Interviewer: The target is a DUF1997 domain-containing protein from Lactobacillales: MDYFQARISRETACFFEMLKNKYEIESNSNFTQAAVISRAVEEVSAINDWEKIINDTTTVKIKTDVEITDKDLRIRVQISPQIKISIENYKYFFPQFVGTRSVTLGVTLHHIFKGALLIRENPSLVNPVVDDIDDIFANGEAKMLDLIAPINREIFKNIFSEMKNDVKNKQKVLK

The starting minibinder is: QELSFEQIYRQLRASGLDQEMARMLAGYVIIDRLFGRAKSPEKKEKYLAQLREMREEIAEALRRQ

Predicted complex (target, then binder):
Amino acid sequence: MDYFQARISRETACFFEMLKNKYEIESNSNFTQAAVISRAVEEVSAINDWEKIINDTTTVKIKTDVEITDKDLRIRVQISPQIKISIENYKYFFPQFVGTRSVTLGVTLHHIFKGALLIRENPSLVNPVVDDIDDIFANGEAKMLDLIAPINREIFKNIFSEMKNDVKNKQKVLK
Amino acid sequence: QELSFEQIYRQLRASGLDQEMARMLAGYVIIDRLFGRAKSPEKKEKYLAQLREMREEIAEALRRQ
């Protein structure tokens, strides 16, 4: 049975404790380390402006009476495969904003926790405007074809067409 | 609602793309959106450089398939 493991900074551990407190108050129940991480990952899933979160010079105000010990700097939890994959996807994506080739799992969690705290104070970080799925795929296809070598473009067009049809079929079923 | 990185990833996975391709394309879509919205020439140049690097990564991954 595999554990998700990461080493985190003291600032990240403070963010974790702030989230834990907020989640426990909201649910009137205790939260495990795994539950805090899983809920934070779910809450940030709709964030549309990671550039602002990662590069915002305004830091989250740390307000916790809990003393952070060396044990708190290690994450060792069992989380669902879906949550683990989401964290790995953010680990791939966040370097675009950090300005490095890569980030650790600990830095990845840092930004996830920061995002989860910030959206509670600034709901505009989650854009409520609904895009037309057909327009997204049409615009995306045209732009992505420019990045693809000519020999691979027909395969890409077929993949993209299948994605578009699948989304339309799902929309019809929901009628 | 403007689709987020995670939401685009999930839709690409549901359409049959593997995990690696789905995360690369989802990332590309988001950076391209930010490029189109950037107002300062400095930010536009930054995002354009990132799109070029991501384009090469995606192209290489396609050749492996």

How does it sit?

Designer: Its three helices meet a largely helical site. Binder F5, I30 and I31 gather around target F93, while binder L25 and Y28 lie against target M144. All structures and outcomes here are computed, with effects judged by comparing modelled interfaces rather than by measurement.

Interviewer: What does Q1M/E2D/F5K do? Binder Q1 rests on target V130, E2 grazes nearby loops, and F5 nestles against target N89, Y90 and F93.

Designer: Predicted affinity falls sharply, and no reliable pose emerges. Placing charged lysine among aromatic rings is a plausible cause, though it isn't isolated.

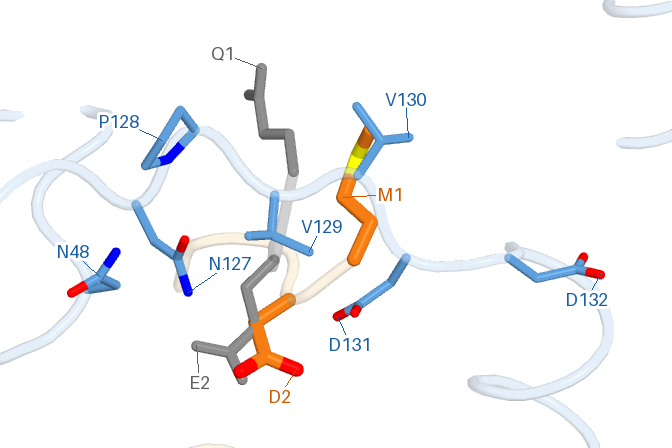
Q1M/E2D laid onto the parent's pose near target N48, N127 and V130, with old side chains gray, new ones orange and target residues blue. Only one of the repeated predictions is pictured each time, with dashes for its possible hydrogen bonds; the discussion ignores those that don't recur across predictions.

Interviewer: And F5M/S15T/L62Y? Besides F5, it changes binder S15, against target M163, and L62, against target I148.

Designer: This mutant is predicted to bind far worse, with its placement uncertain. Methionine is hydrophobic but lacks a flat ring, which may matter here; either companion could also be responsible.

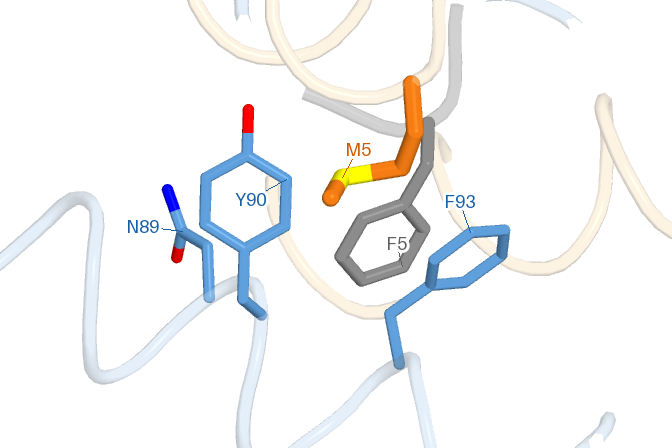
F5M beside target N89, Y90 and F93.

Interviewer: What about Q7E/Q19E? Binder Q7 only brushes target S45 and A46, and Q19 brushes target I85 and N89.

Designer: The pair is predicted to be severely damaging, leaving no dependable pose. Added negative charge may be unwelcome, but such faint contacts don't explain the loss.

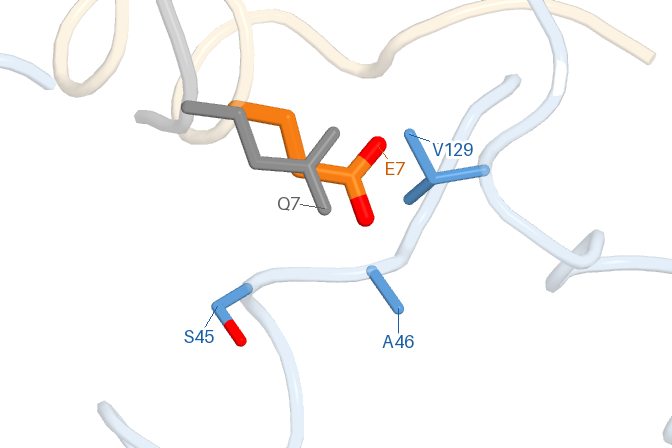
Q7E near target S45, A46 and V129.

Interviewer: Take S15A/M24Q/D32S/M54L. Binder S15 meets target M163, M24 meets target Y92, D32 forms a salt bridge with target K143, and M54 lies on target Q96.

Designer: It is predicted to bind much more weakly and finds no settled position. Polar glutamine may cover the tyrosine ring less well than methionine, but several contacts change together.

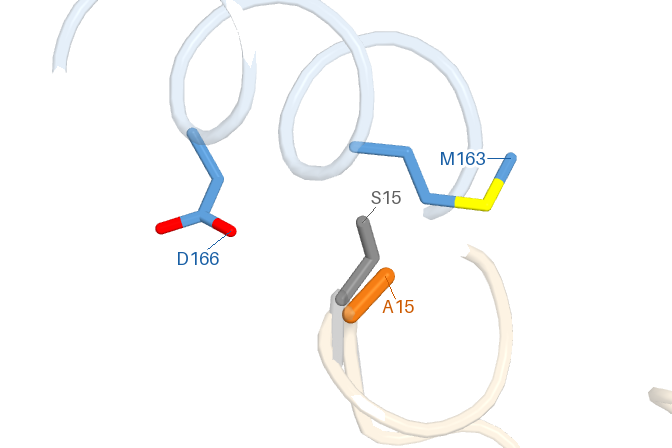
S15A laid onto the parent's pose, near target M163 and D166.

Interviewer: How does Q1E/S15D/D32H/E57W fare? Binder Q1, S15 and D32 contact target V130, M163 and K143, respectively, while E57 hydrogen-bonds to target Y92.

Designer: There is a large fall in predicted affinity, with no trustworthy pose. Charge beside hydrophobic residues could contribute, as could replacing a hydrogen-bond acceptor with bulky tryptophan.

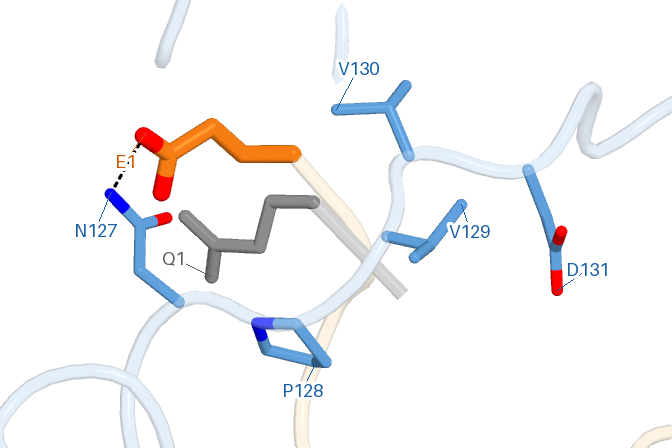
Q1E beside target N127, V129 and V130.

Interviewer: And F5E/V29R/K46I? Binder F5 has its aromatic neighbours, V29 has no lasting target contact, and K46 pairs with target E51.

Designer: It is predicted to be highly damaging, and the binder's placement is unresolved. Burying glutamate among rings should be costly, and isoleucine cannot form a salt bridge. The starting design remains the parent sequence.

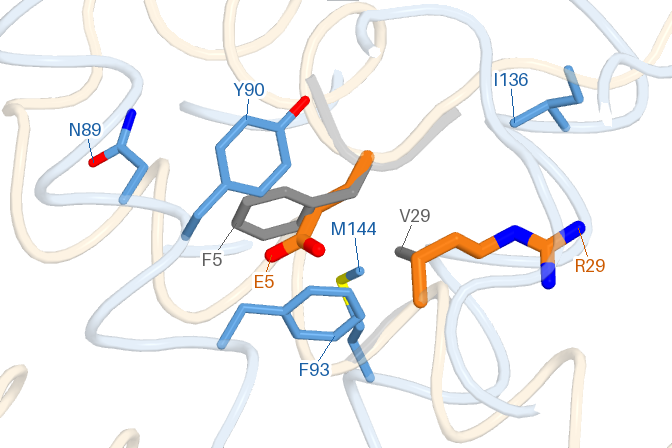
F5E/V29R laid onto the parent's pose, near target Y90, F93 and M144.

Interviewer: What happens with A14E/A59E? Binder A14 makes no steady target contact, and A59 grazes target L147.

Designer: This mutant is predicted to bind better and becomes the parent sequence. Binder E14 stays clear of the target, and E59 just reaches target N152. Glutamate suits exposed helices, but the contacts don't explain the gain.

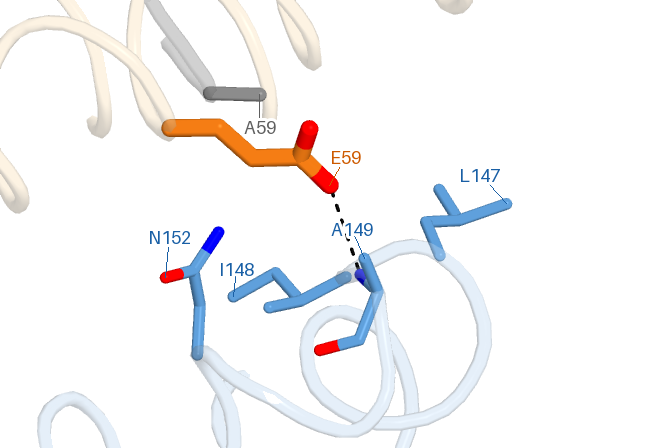
A59E near target L147, I148 and N152.

Interviewer: Then Q11A/L17V/G36E? Binder Q11 skims target D131, I133 and I136, L17 leans on target M163, and G36 has no regular partner.

Designer: Predicted affinity rises, so these mutations carry forward. Binder E36 forms a salt bridge with target K143, while A11 and V17 only brush target V167 and I159, and binder Q7 loses contact with target V129. The charge pair may help, as may replacing flexible glycine within a helix.

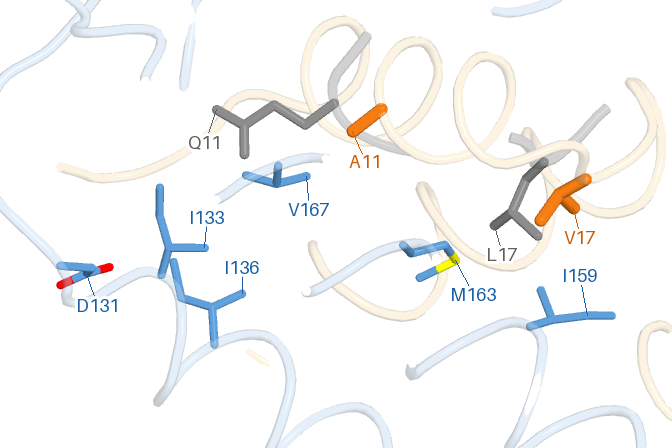
Q11A/L17V near target I133, I159, M163 and V167.

Interviewer: What of E6Q/R23F/L25F? Binder E6 lies on target S45 and hydrogen-bonds to target S86. Binder R23 hydrogen-bonds to target N89 and touches Y92 there, while binder L25 meets target M144 and F156.

Designer: The mutant is predicted to bind far more weakly, without a credible pose. Phenylalanine cannot supply arginine's hydrogen bond and may crowd the leucine's space, though neither effect is isolated.

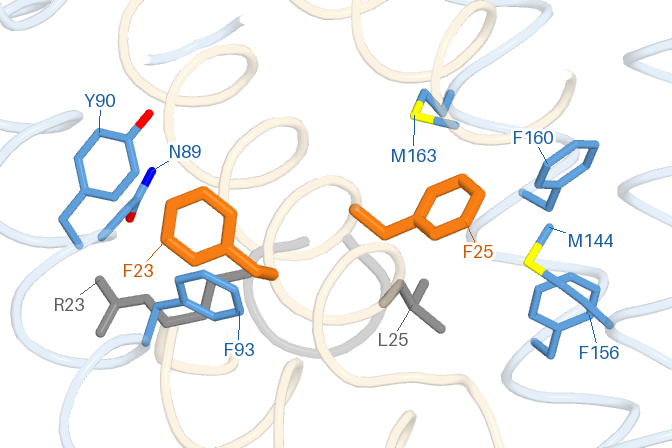
R23F/L25F near target N89, F93, M144 and F156.

Interviewer: And V17I/I31D/E36S/Q50E? Binder V17 grazes target I159, I31 sits against target F93, Q96 and F97, E36 pairs with target K143, and Q50 hydrogen-bonds to target Q96.

Designer: Predicted affinity falls steeply, and the binder shifts. Its D31 hydrogen-bonds to target Q96 but leaves the rings, E50 only skims that glutamine, and I17 and S36 lack steady partners. New salt bridges join binder R10 and K43 to target E42 and E51, but apparently cannot offset the lost contacts.

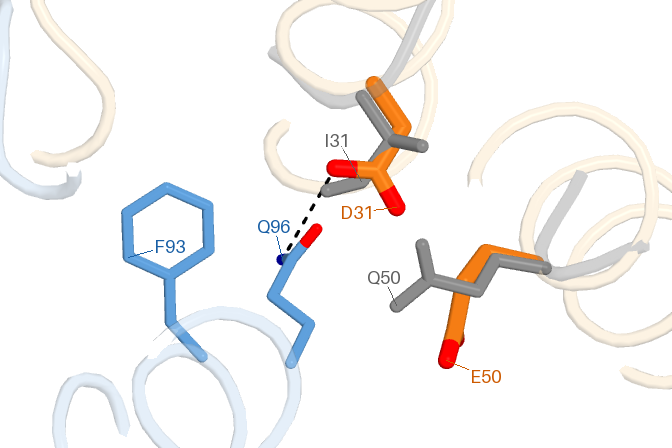
I31D/Q50E near target F93 and Q96, with the old binder laid onto the new pose.

Interviewer: How about E6Q/S15A/D32S? Binder E6 engages target S45 and S86, S15 touches target M163, and D32 pairs with target K143.

Designer: It is predicted to bind much worse, and the pose moves. Binder Q6 lies against target S45, S86 and Y90, hydrogen-bonding to the backbone of S86. Binder A15 keeps its contact, but S32 loses the salt bridge. Removing either negative charge could be responsible.

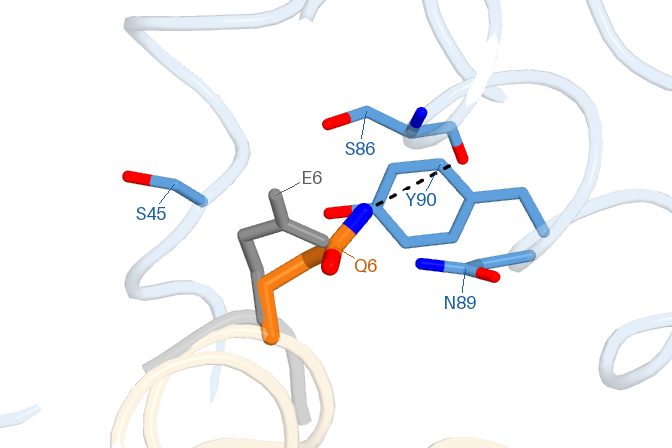
E6Q beside target S45, S86 and Y90.

Interviewer: What does S15A/L34V/K46R give? Binder S15 touches target M163, L34 rests on target F97, and K46 now only grazes target E51 and Q96.

Designer: The combination is predicted to be advantageous and becomes the parent sequence. Binder A15 retains target M163, while V34 and R46 lightly touch target E51 and F97. Binder K43 gains a salt bridge to target E51, and binder Y47 settles against it, although binder L25 leaves target F156. Smaller valine may let its neighbours fit more closely.

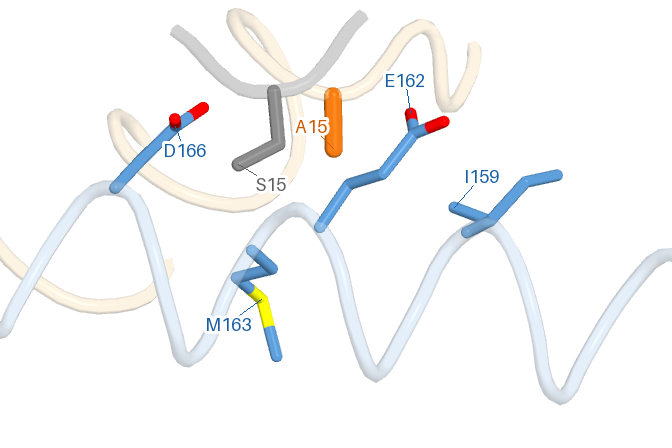
S15A near target I159, M163 and D166.

Interviewer: And V17A/D32S/F35Y/E53R? Of these binder residues, only D32 has a steady contact, with target K143.

Designer: This mutant is predicted to bind more tightly, and it carries forward. None of the new side chains holds a target contact, though binder Q1 gains one with target N127, so the cause is unclear. With S15A and D32S both accommodated, E6Q becomes the likeliest culprit in E6Q/S15A/D32S, although the backgrounds differ.

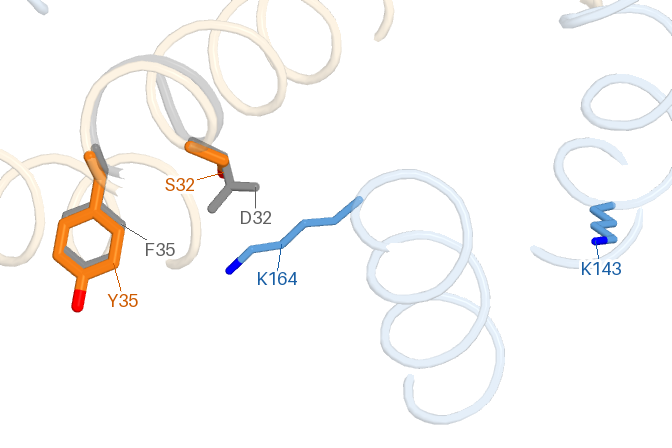
D32S/F35Y near target K143 and K164.

Interviewer: What about E6P/I31V? Binder E6 still engages target S45 and S86, and I31 lies on target Q96 and F97.

Designer: The pair is predicted to be very damaging, with no convincing pose. Proline removes the carboxylate and may disturb the helix, while shorter valine may leave a gap.

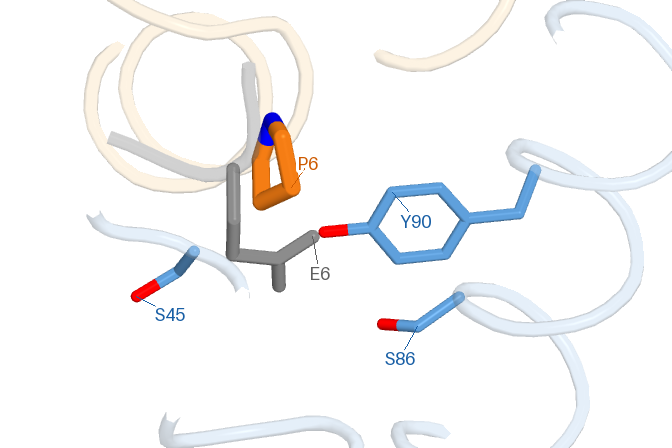
E6P beside target S45, S86 and Y90.

Interviewer: And E14R/A15S/V34A/E59A? Binder V34 now sits against target E51, while the others have no consistent target contact.

Designer: It is predicted to bind worse. Binder A34 scarcely reaches target E51, the other new residues stay clear, and binder Y47 loses its hydrogen bond to the backbone of target F97. Alanine may be too small to support that region, though the charge changes could also matter.

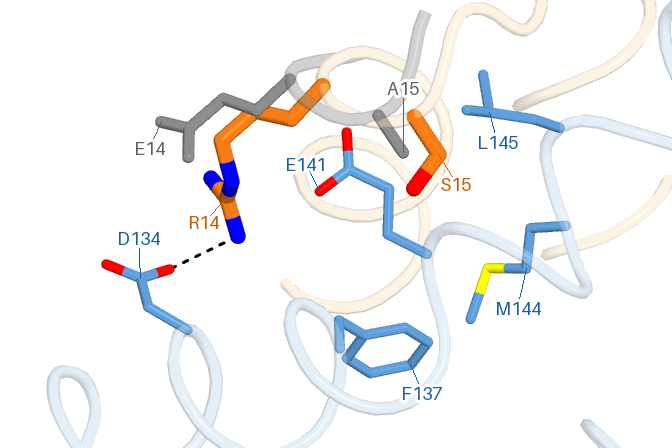
A15S/E14R with target F137, E141 and M144.

Interviewer: What happens with L3R/F5Q/A11G/E14Y? Binder L3 nestles against target V130, I133 and F137, and F5 against target N89, Y90 and F93. Binder A11 and E14 have no steady partners.

Designer: Predicted affinity falls a long way, and no pose is reliable. Polar side chains probably suit neither hydrophobic patch, and glycine may loosen the helix.

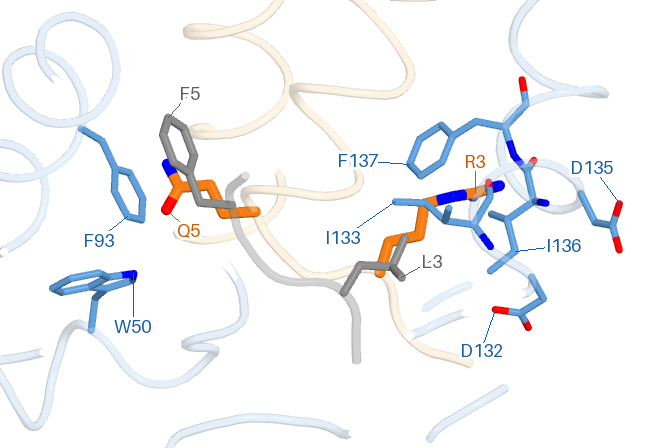
L3R/F5Q laid onto the parent's pose, near target F93, I133 and F137.

Interviewer: Which design comes out best?

Designer: The one carrying Q11A/A14E/S15A/L17A/D32S/L34V/F35Y/G36E/K46R/E53R/A59E. It is predicted to bind far better than the start, with a confidently modelled interface: QELSFEQIYRALREAGADQEMARMLAGYVIISRVYERAKSPEKKERYLAQLRRMREEIEEALRRQ

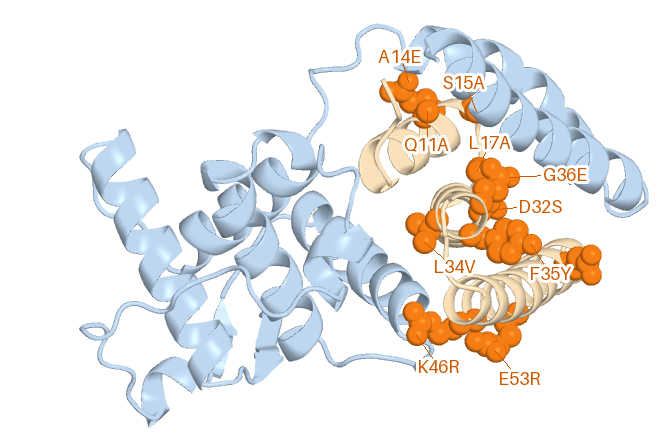
The whole final complex, with the target pale blue, the binder pale orange and side chains that differ from the start as orange spheres.

Interviewer: So what does this target want?

Designer: The predictions favor hydrophobic side chains on its nonpolar patches: binder L3 against target V130, I133 and F137, binder F5 against target Y90 and F93, and binder I30 and I31 against target F93 and F97. Binder M24 and L25 cover target Y92 and M144.

They also favor polar partners alongside: binder E6 for target S86, binder K43 and Y47 for target E51, binder Q50 for target Q96, and binder E57 for target Y92. Valine suits binder position 34, and the aspartate at 32 appears dispensable.

They argue against replacing binder F5 or E6, shortening binder I31, or putting charge on the hydrophobic patches. Since every mutant combines mutations, each single-position preference remains an inference.